Mutations in a nanobody modelled against the spore protein SspI

The target was small acid-soluble spore protein SspI from the Terrabacteria group, possibly one domain of it: MDISIREHIINNFKEDSEESIYDAIDESVKNGEEVTLPGLGVFMSIIWENSNDEDKEKLVKCLKEAL

The starting binder was a 126-residue nanobody: QVQLQESGGGLVQAGGSLRLSCAASGNVSIIKEMGWYRQAPGKERELVASITRDGSTNYADSVKGRFTISRDNAKNTVYLQMNSLKPEDTAVYYCAAPIPLAYDPYGMTLETVAYWGQGTQVTVSS

This is the structural model for those sequences.
Amino acid sequence: MDISIREHIINNFKEDSEESIYDAIDESVKNGEEVTLPGLGVFMSIIWENSNDEDKEKLVKCLKEAL
Amino acid sequence: QVQLQESGGGLVQAGGSLRLSCAASGNVSIIKEMGWYRQAPGKERELVASITRDGSTNYADSVKGRFTISRDNAKNTVYLQMNSLKPEDTAVYYCAAPIPLAYDPYGMTLETVAYWGQGTQVTVSS
């Protein structure tokens, strides 16, 4: 395996519009299959790495309330 | 919201060639890979070939050297050129595309596929 999961997912979406990315997330989540978890995890990691503390707190609050 | 439509199937004699096409429509931006599965009577669907948006390909061992998958990005269409056809290639051929954020280290698998075409029959007579 010569390409990481992260690199694979980034390459697939690097030229996508925000609308396209939104639709891909929505479709993958609605599908609900475990095979989507690596891609969703990469997206969450990228979002986390590029968010300030305020936005991170909002994400955690939303997640905690849904758990 | 993604539709896949196959064409190009038919009857051909062994040693002959066919070219299958699959056109994607609807929300095509979420399609990151496309491929072909086939199902012979009484058998499970099996991957034949797949191609990513950047042109990386994968083939089943049984078709390597005889089949070529290609992609026309402007038309959102993939093609399967099938040469040196054998009677054992007789099957319904299905176009397929995966869940947008699905991942498998071995490429497109039955578990990653979300969208299927209706299928096109390929019959190879001896």

The site was mostly helical, with a hydrophobic patch (target Ile9, Phe13, Ile25, Leu40 and Phe43) and acidic residues nearby (target Asp16, Asp23 and Glu27). The binder met it through CDR1 (including positions 27 to 32), CDR2 (53) and CDR3 (98 to 115), numbered sequentially rather than by an antibody scheme. All structures and binding effects were computational predictions, with no experimental measurements. Each variant was made from the incumbent, the best design so far, and compared with it.

The first variant combined N27D, P100R, E111G and A114N. Binder Asn27 had hydrogen-bonded to target Asp23 and Pro100 had packed against target Ala24 and Glu27, while Glu111 grazed target Val35 and Ala114 had no stable contact. The variant was predicted to bind far less tightly. It could not be placed reliably; repulsion from target Asp23 and loss of the loop-stiffening proline were both plausible causes.

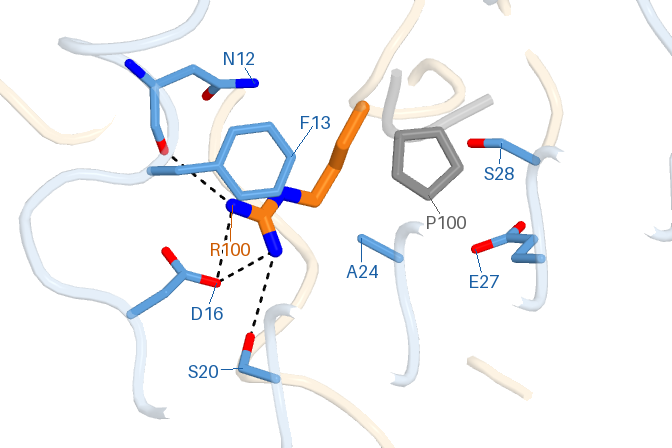
P100R near target Phe13, Ala24 and Glu27, with the old side chain gray, the new one orange and target residues blue. Dashes in these pictures mark polar contacts in a single prediction; the description keeps to bonds found in a majority of the models.

I99N and L101F changed two CDR3 residues. Binder Ile99 had lain against target Ser28, Asn31, Glu33 and Thr36, and Leu101 had filled the hydrophobic patch, its backbone hydrogen-bonded to target Ser28 and Gly39. Of the two designs, the incumbent was the better predicted binder. The variant's position was uncertain, but a rigid ring may have fitted the patch poorly.

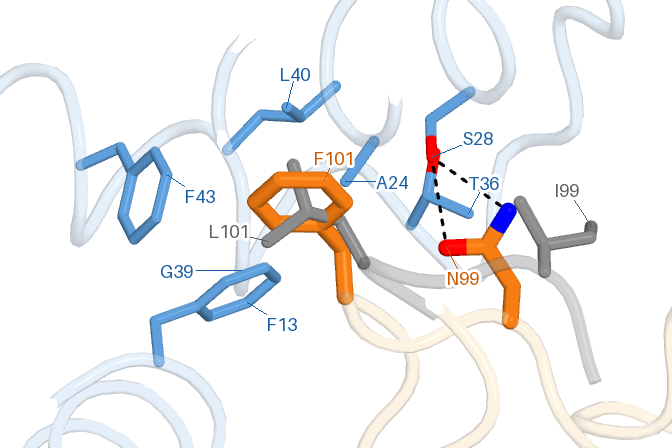
L101F and I99N with target Phe13, Ser28, Thr36, Leu40 and Phe43.

S29H and P100N replaced the binder serine that hydrogen-bonded to target Ser20 and the proline beside target Ala24. The modelled variant was seemingly a much weaker binder. No dependable complex emerged, though this second replacement of Pro100 again suggested a role in shaping CDR3.

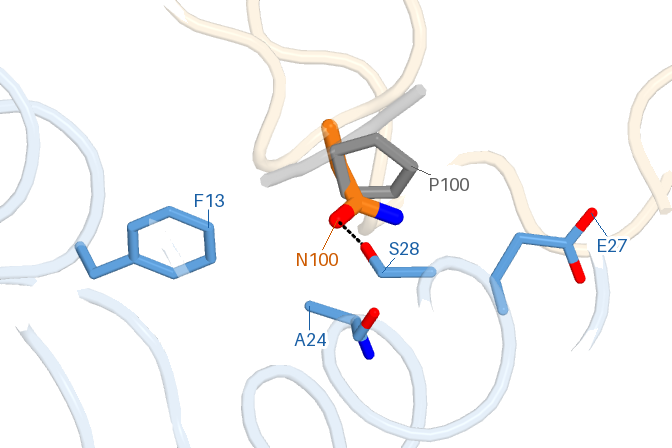
P100N with target Phe13, Ala24, Glu27 and Ser28.

S29T and Y115E altered the partner of target Ser20 and binder Tyr115, which had packed against and hydrogen-bonded to target Glu27. The pair was expected to lower affinity sharply. The binding geometry was unresolved, but a carboxylate facing target Glu27 would probably be repelled.

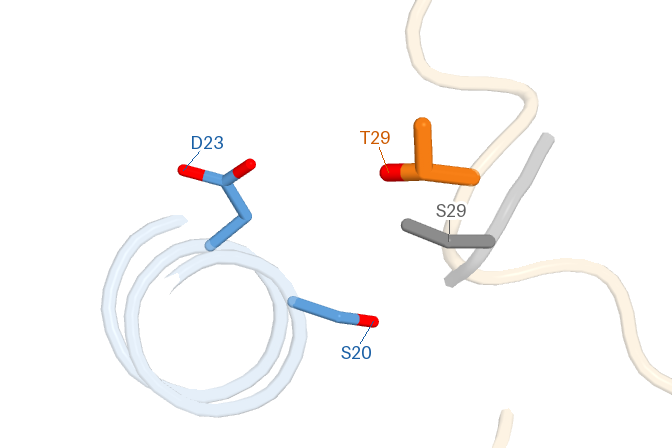
S29T with target Ser20 and Asp23.

K32G, I99V, P100N and Y115F came together. Besides the three CDR3 positions around target Ser28 and Glu27, they affected binder Lys32, which had touched target Asn12 and Phe13, hydrogen-bonded to the Asn12 backbone and formed a salt bridge with Asp16. Bearing these mutations, the binder was computed to bind far less strongly. It lacked a trustworthy placement, and losing either the lysine or the proline could have been responsible.

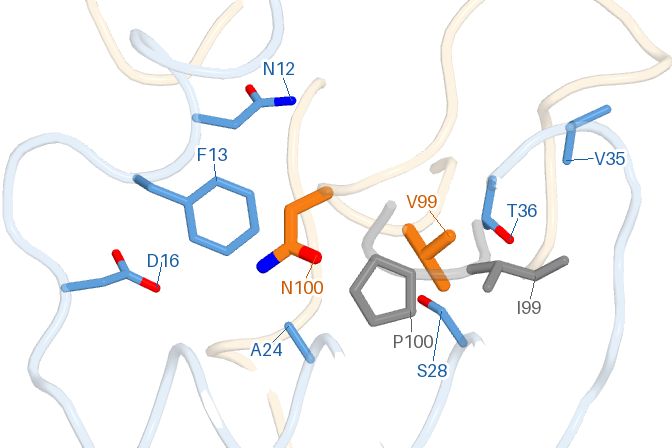
P100N and I99V with target Phe13, Ala24, Ser28 and Thr36.

I30T and Y103S shrank two binder side chains. Ile30 had rested on target Asp23, Ala24 and Glu27, and Tyr103 on target Ile5, His8 and Pro38, with a backbone hydrogen bond to Val35. The predicted effect was weaker binding. New contacts could not be assigned, but both mutations removed nonpolar surface that had probably supported packing.

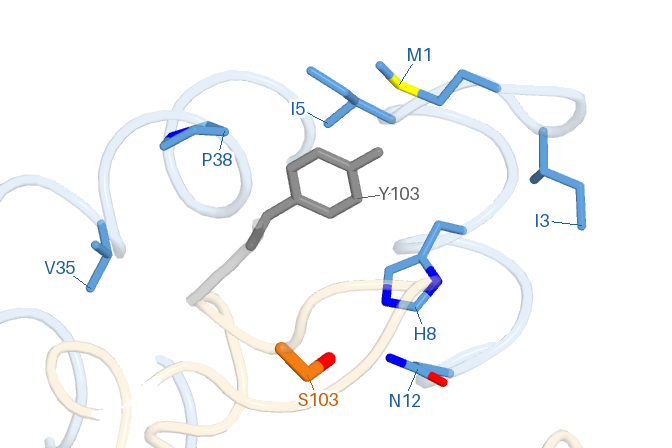
Y103S, laid onto the earlier design's pose, with target Ile5, His8, Val35 and Pro38.

I99N and Y115K replaced the binder residues lying on target Asn31 and Glu27, respectively. This variant might well bind less tightly, according to the prediction. No reliable arrangement was found, and a positive charge near target Glu27 apparently did not make up for the lost isoleucine and ring.

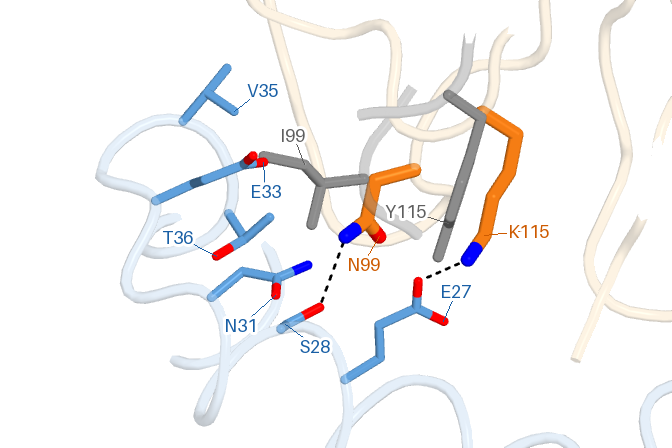
I99N and Y115K with target Glu27, Ser28, Asn31 and Thr36.

I30M and I99F changed the binder isoleucines that lay against target Asp23, Ala24 and Glu27 and against Ser28, Asn31, Glu33 and Thr36. Here the better predicted binder was the variant, which became the incumbent. Met30 touched target Asp23 and Glu27, and Phe99 spread across target Glu27, Asn31, Gly32, Val35 and Thr36. Better surface coverage by either may have outweighed the losses elsewhere: binder Pro100 left target Glu27, Tyr103 left Pro38, and Leu101 lost its hydrogen bond to Ser28.

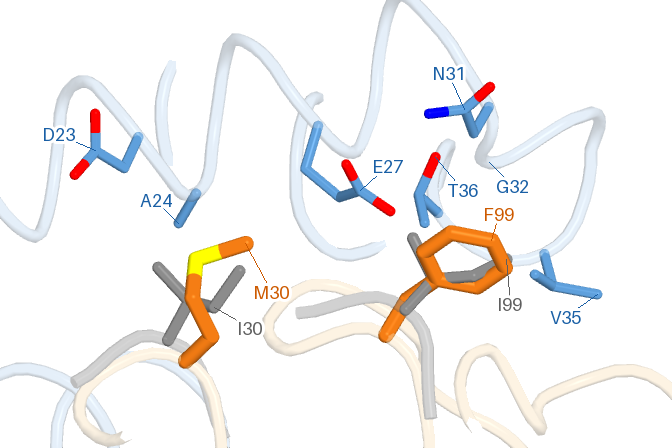
I99F and I30M with target Asp23, Glu27, Asn31, Gly32 and Thr36.

N27K, S29E, P98A and Y115F followed. Binder Asn27 and Ser29 had hydrogen-bonded to target Asp23 and Ser20, Pro98 had no lasting contact, and Tyr115 lay on target Glu27. The modelled variant was seemingly a stronger binder, and all four mutations were carried forward. Lys27 formed a salt bridge with target Asp23, and Glu29 hydrogen-bonded to the side chain and backbone of target Ser17, despite sitting near the like-charged Asp16. Binder Met30 gained a backbone hydrogen bond to target Ser20, Phe115 stayed on Glu27, and Ala98 remained out of contact. The new CDR1 polar interactions were the most plausible explanation.

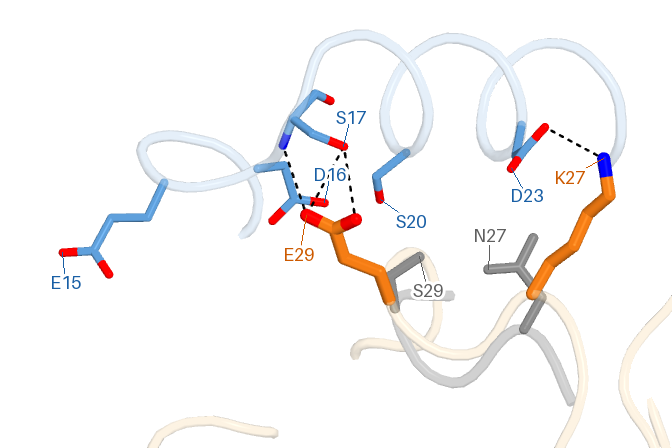
S29E and N27K with target Asp16, Ser17, Ser20 and Asp23.

M30R and T112F replaced binder Met30, by then packed on target Asp23, Ala24 and Glu27, and Thr112, which touched target Val35. They were expected to reduce affinity greatly, and were dropped. Arg30 made a salt bridge with target Glu27 but lost the methionine's packing and backbone hydrogen bond, while Phe112 still touched Val35. The charge pair was probably a poor trade for that close fit.

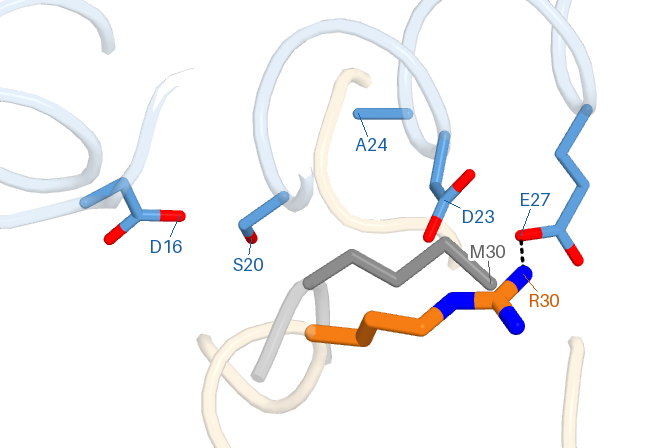
M30R with target Ser20, Asp23, Ala24 and Glu27.

E29S and F99L changed the binder glutamate bonded to target Ser17 and the ring lying across target Glu27, Asn31 and Gly32. With them, the binder was computed to bind much less strongly. Ser29 kept only a backbone hydrogen bond to target Ser20, binder Met30 lost its own, and Leu99 touched target Asn31, Glu33 and Thr36. The thinner CDR1 network may have contributed.

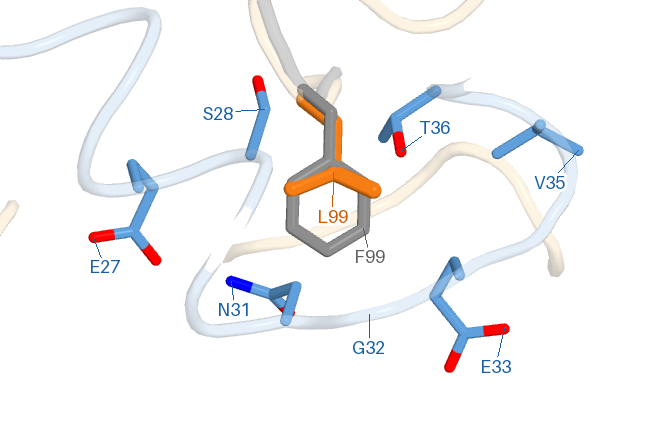
F99L with target Glu27, Asn31, Gly32, Glu33 and Thr36.

P100D and Y103I replaced binder Pro100, on target Ala24, and Tyr103, then on target Met1, Ile5 and His8. The expected result was far weaker binding. No credible complex was obtained; a charge beside the hydrophobic patch, a looser loop or the missing ring could each have mattered.

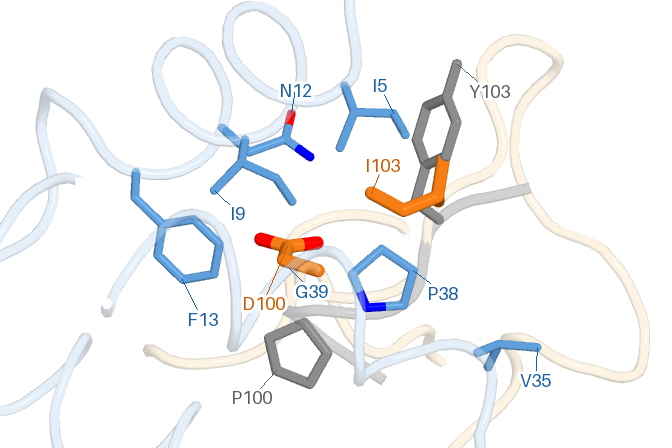
Y103I and P100D with target Ile5, Phe13, Val35 and Pro38.

R53W and M108F replaced binder Arg53, which had formed a salt bridge with target Asp16, and Met108, which had no regular contact. The prediction was that this variant might well bind more tightly, and it became the incumbent. Trp53 packed against and hydrogen-bonded to target Asn12, and binder Tyr103 regained target Pro38. An indole offers both a broad face and a hydrogen-bond donor, which may have suited this surface better than an exposed charge pair. Phe108 made no steady contact, although an indirect effect remained possible.

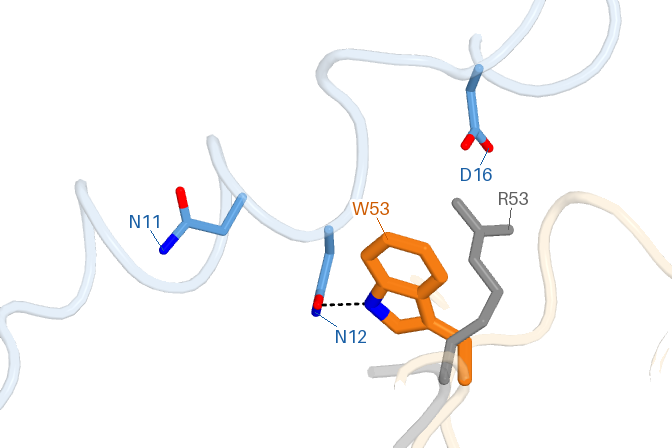
R53W with target Asn11, Asn12 and Asp16.

D104I and F115R changed binder Asp104, which only brushed target Val35, and Phe115, which lay on target Glu27. The incumbent was by far the better predicted binder. Ile104 found no stable partner, and Arg115 formed a salt bridge with Glu27. Binder Pro100 lost contact with target Phe13, and Leu101 its backbone hydrogen bond to Gly39. Again, pairing a charge with Glu27 seemed no substitute for packing on it.

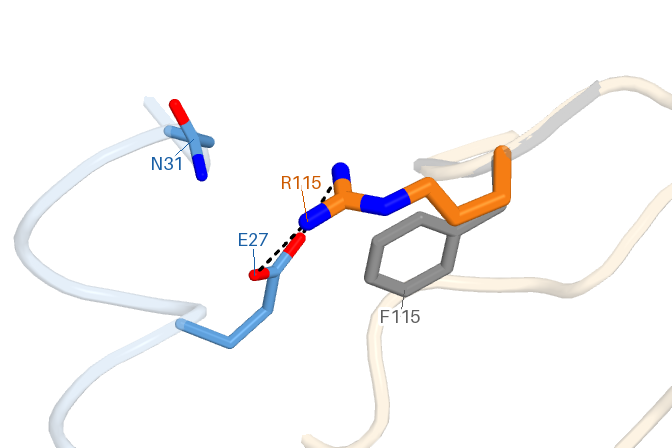
F115R with target Glu27 and Asn31.

Y103T and F115Y altered the binder rings resting on target Ile5 and Pro38 and on Glu27. As modelled, this was seemingly a weaker binder. Tyr115 added a hydrogen bond to Glu27, and Thr103 kept the packing partners but lost the backbone hydrogen bond to target Val35. The same Phe13 and Gly39 contacts disappeared. A ring at binder position 103 may have helped hold the backbone against Val35.

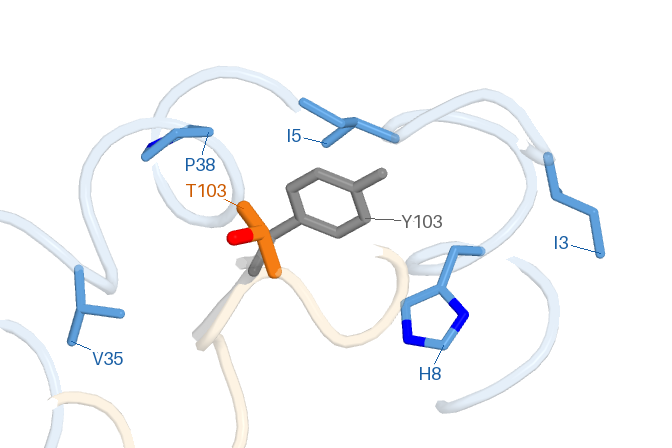
Y103T with target Ile5, His8, Val35 and Pro38.

K27N, E29S, M30I and F99V restored the original CDR1 and shrank binder Phe99. The outgoing residues had engaged target Asp23, Ser17, Ser20 and Asn31, among others. The set was expected to lower affinity substantially. Asn27 scarcely reached Asp23, Ser29 bonded to Ser20 instead of Ser17, Ile30 packed without the backbone hydrogen bond, and Val99 touched target Ser28, Asn31 and Thr36. This supported, without isolating, a contribution from the CDR1 network.

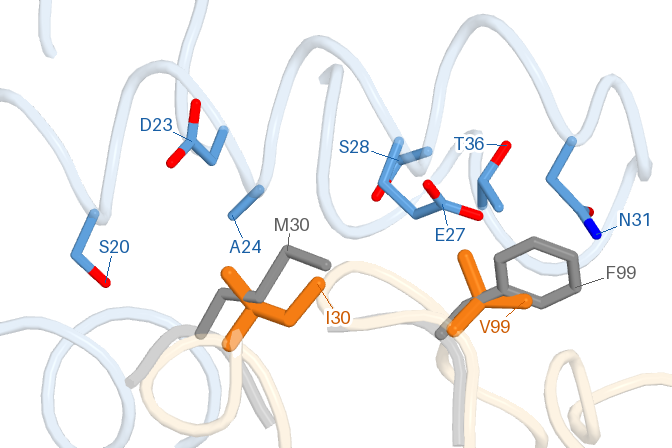
M30I and F99V with target Ser20, Asp23, Glu27, Ser28 and Asn31.

F99G and Y103F removed the binder ring on target Glu27, Asn31, Gly32 and Thr36, and the hydroxyl of the tyrosine on target Ile5 and Pro38. The variant was computed to bind with about the same strength, so the incumbent stayed. Gly99 made no steady contact, while Phe103 packed on target Ile5 and His8 and kept the Val35 backbone bond. Phe99 thus appeared dispensable in this pairing, which the contacts did not explain. The Phe13 and Gly39 contacts were lost here too, so their loss alone seemed insufficient to explain the earlier declines.

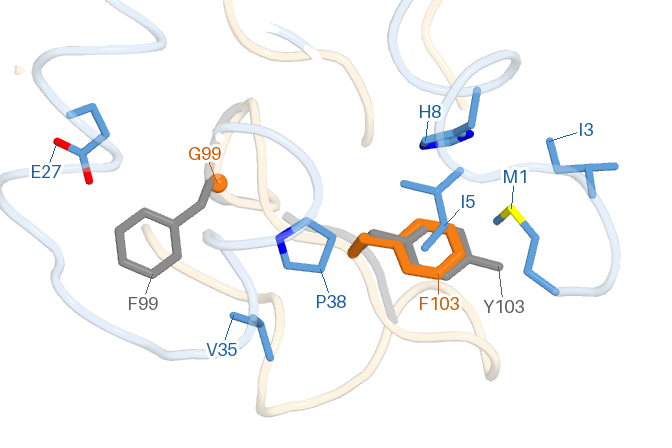
Y103F and F99G with target Ile5, His8, Glu27 and Val35.

The best design overall carried N27K, S29E, I30M, R53W, P98A, I99F, M108F and Y115F. It was predicted to bind far better than the start, with moderate confidence in its interface: QVQLQESGGGLVQAGGSLRLSCAASGKVEMIKEMGWYRQAPGKERELVASITWDGSTNYADSVKGRFTISRDNAKNTVYLQMNSLKPEDTAVYYCAAAFPLAYDPYGFTLETVAFWGQGTQVTVSS

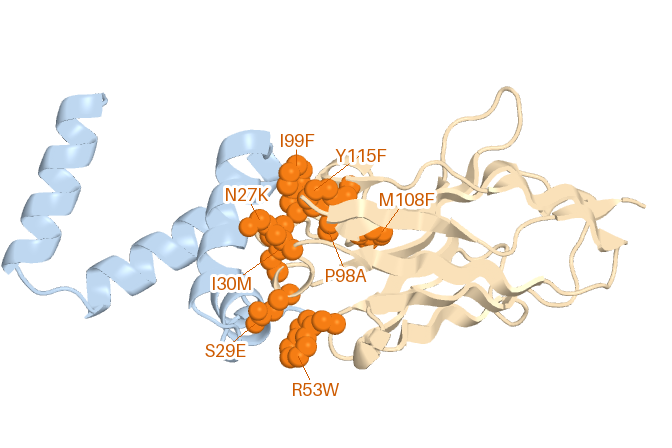
The final complex, with the target pale blue, the binder pale orange and side chains that differ from the start as orange spheres.

Although no mutation was tested singly, the predictions favored a CDR3 with Pro100, Leu101 in the target's hydrophobic patch, an aromatic residue at 103 near target Ile5, and Phe115 on target Glu27. Position 99 was less clear, since phenylalanine accompanied a gain but glycine was tolerated. In CDR1 and CDR2, they favored Lys27 opposite target Asp23, Glu29 bonded to target Ser17, Met30 along the helix, Lys32 beside target Asp16 and Trp53 on target Asn12. They disfavored polar replacements for Pro100, nonaromatic residues at 103, and charged residues at 30 or 115, even those that formed a salt bridge with target Glu27.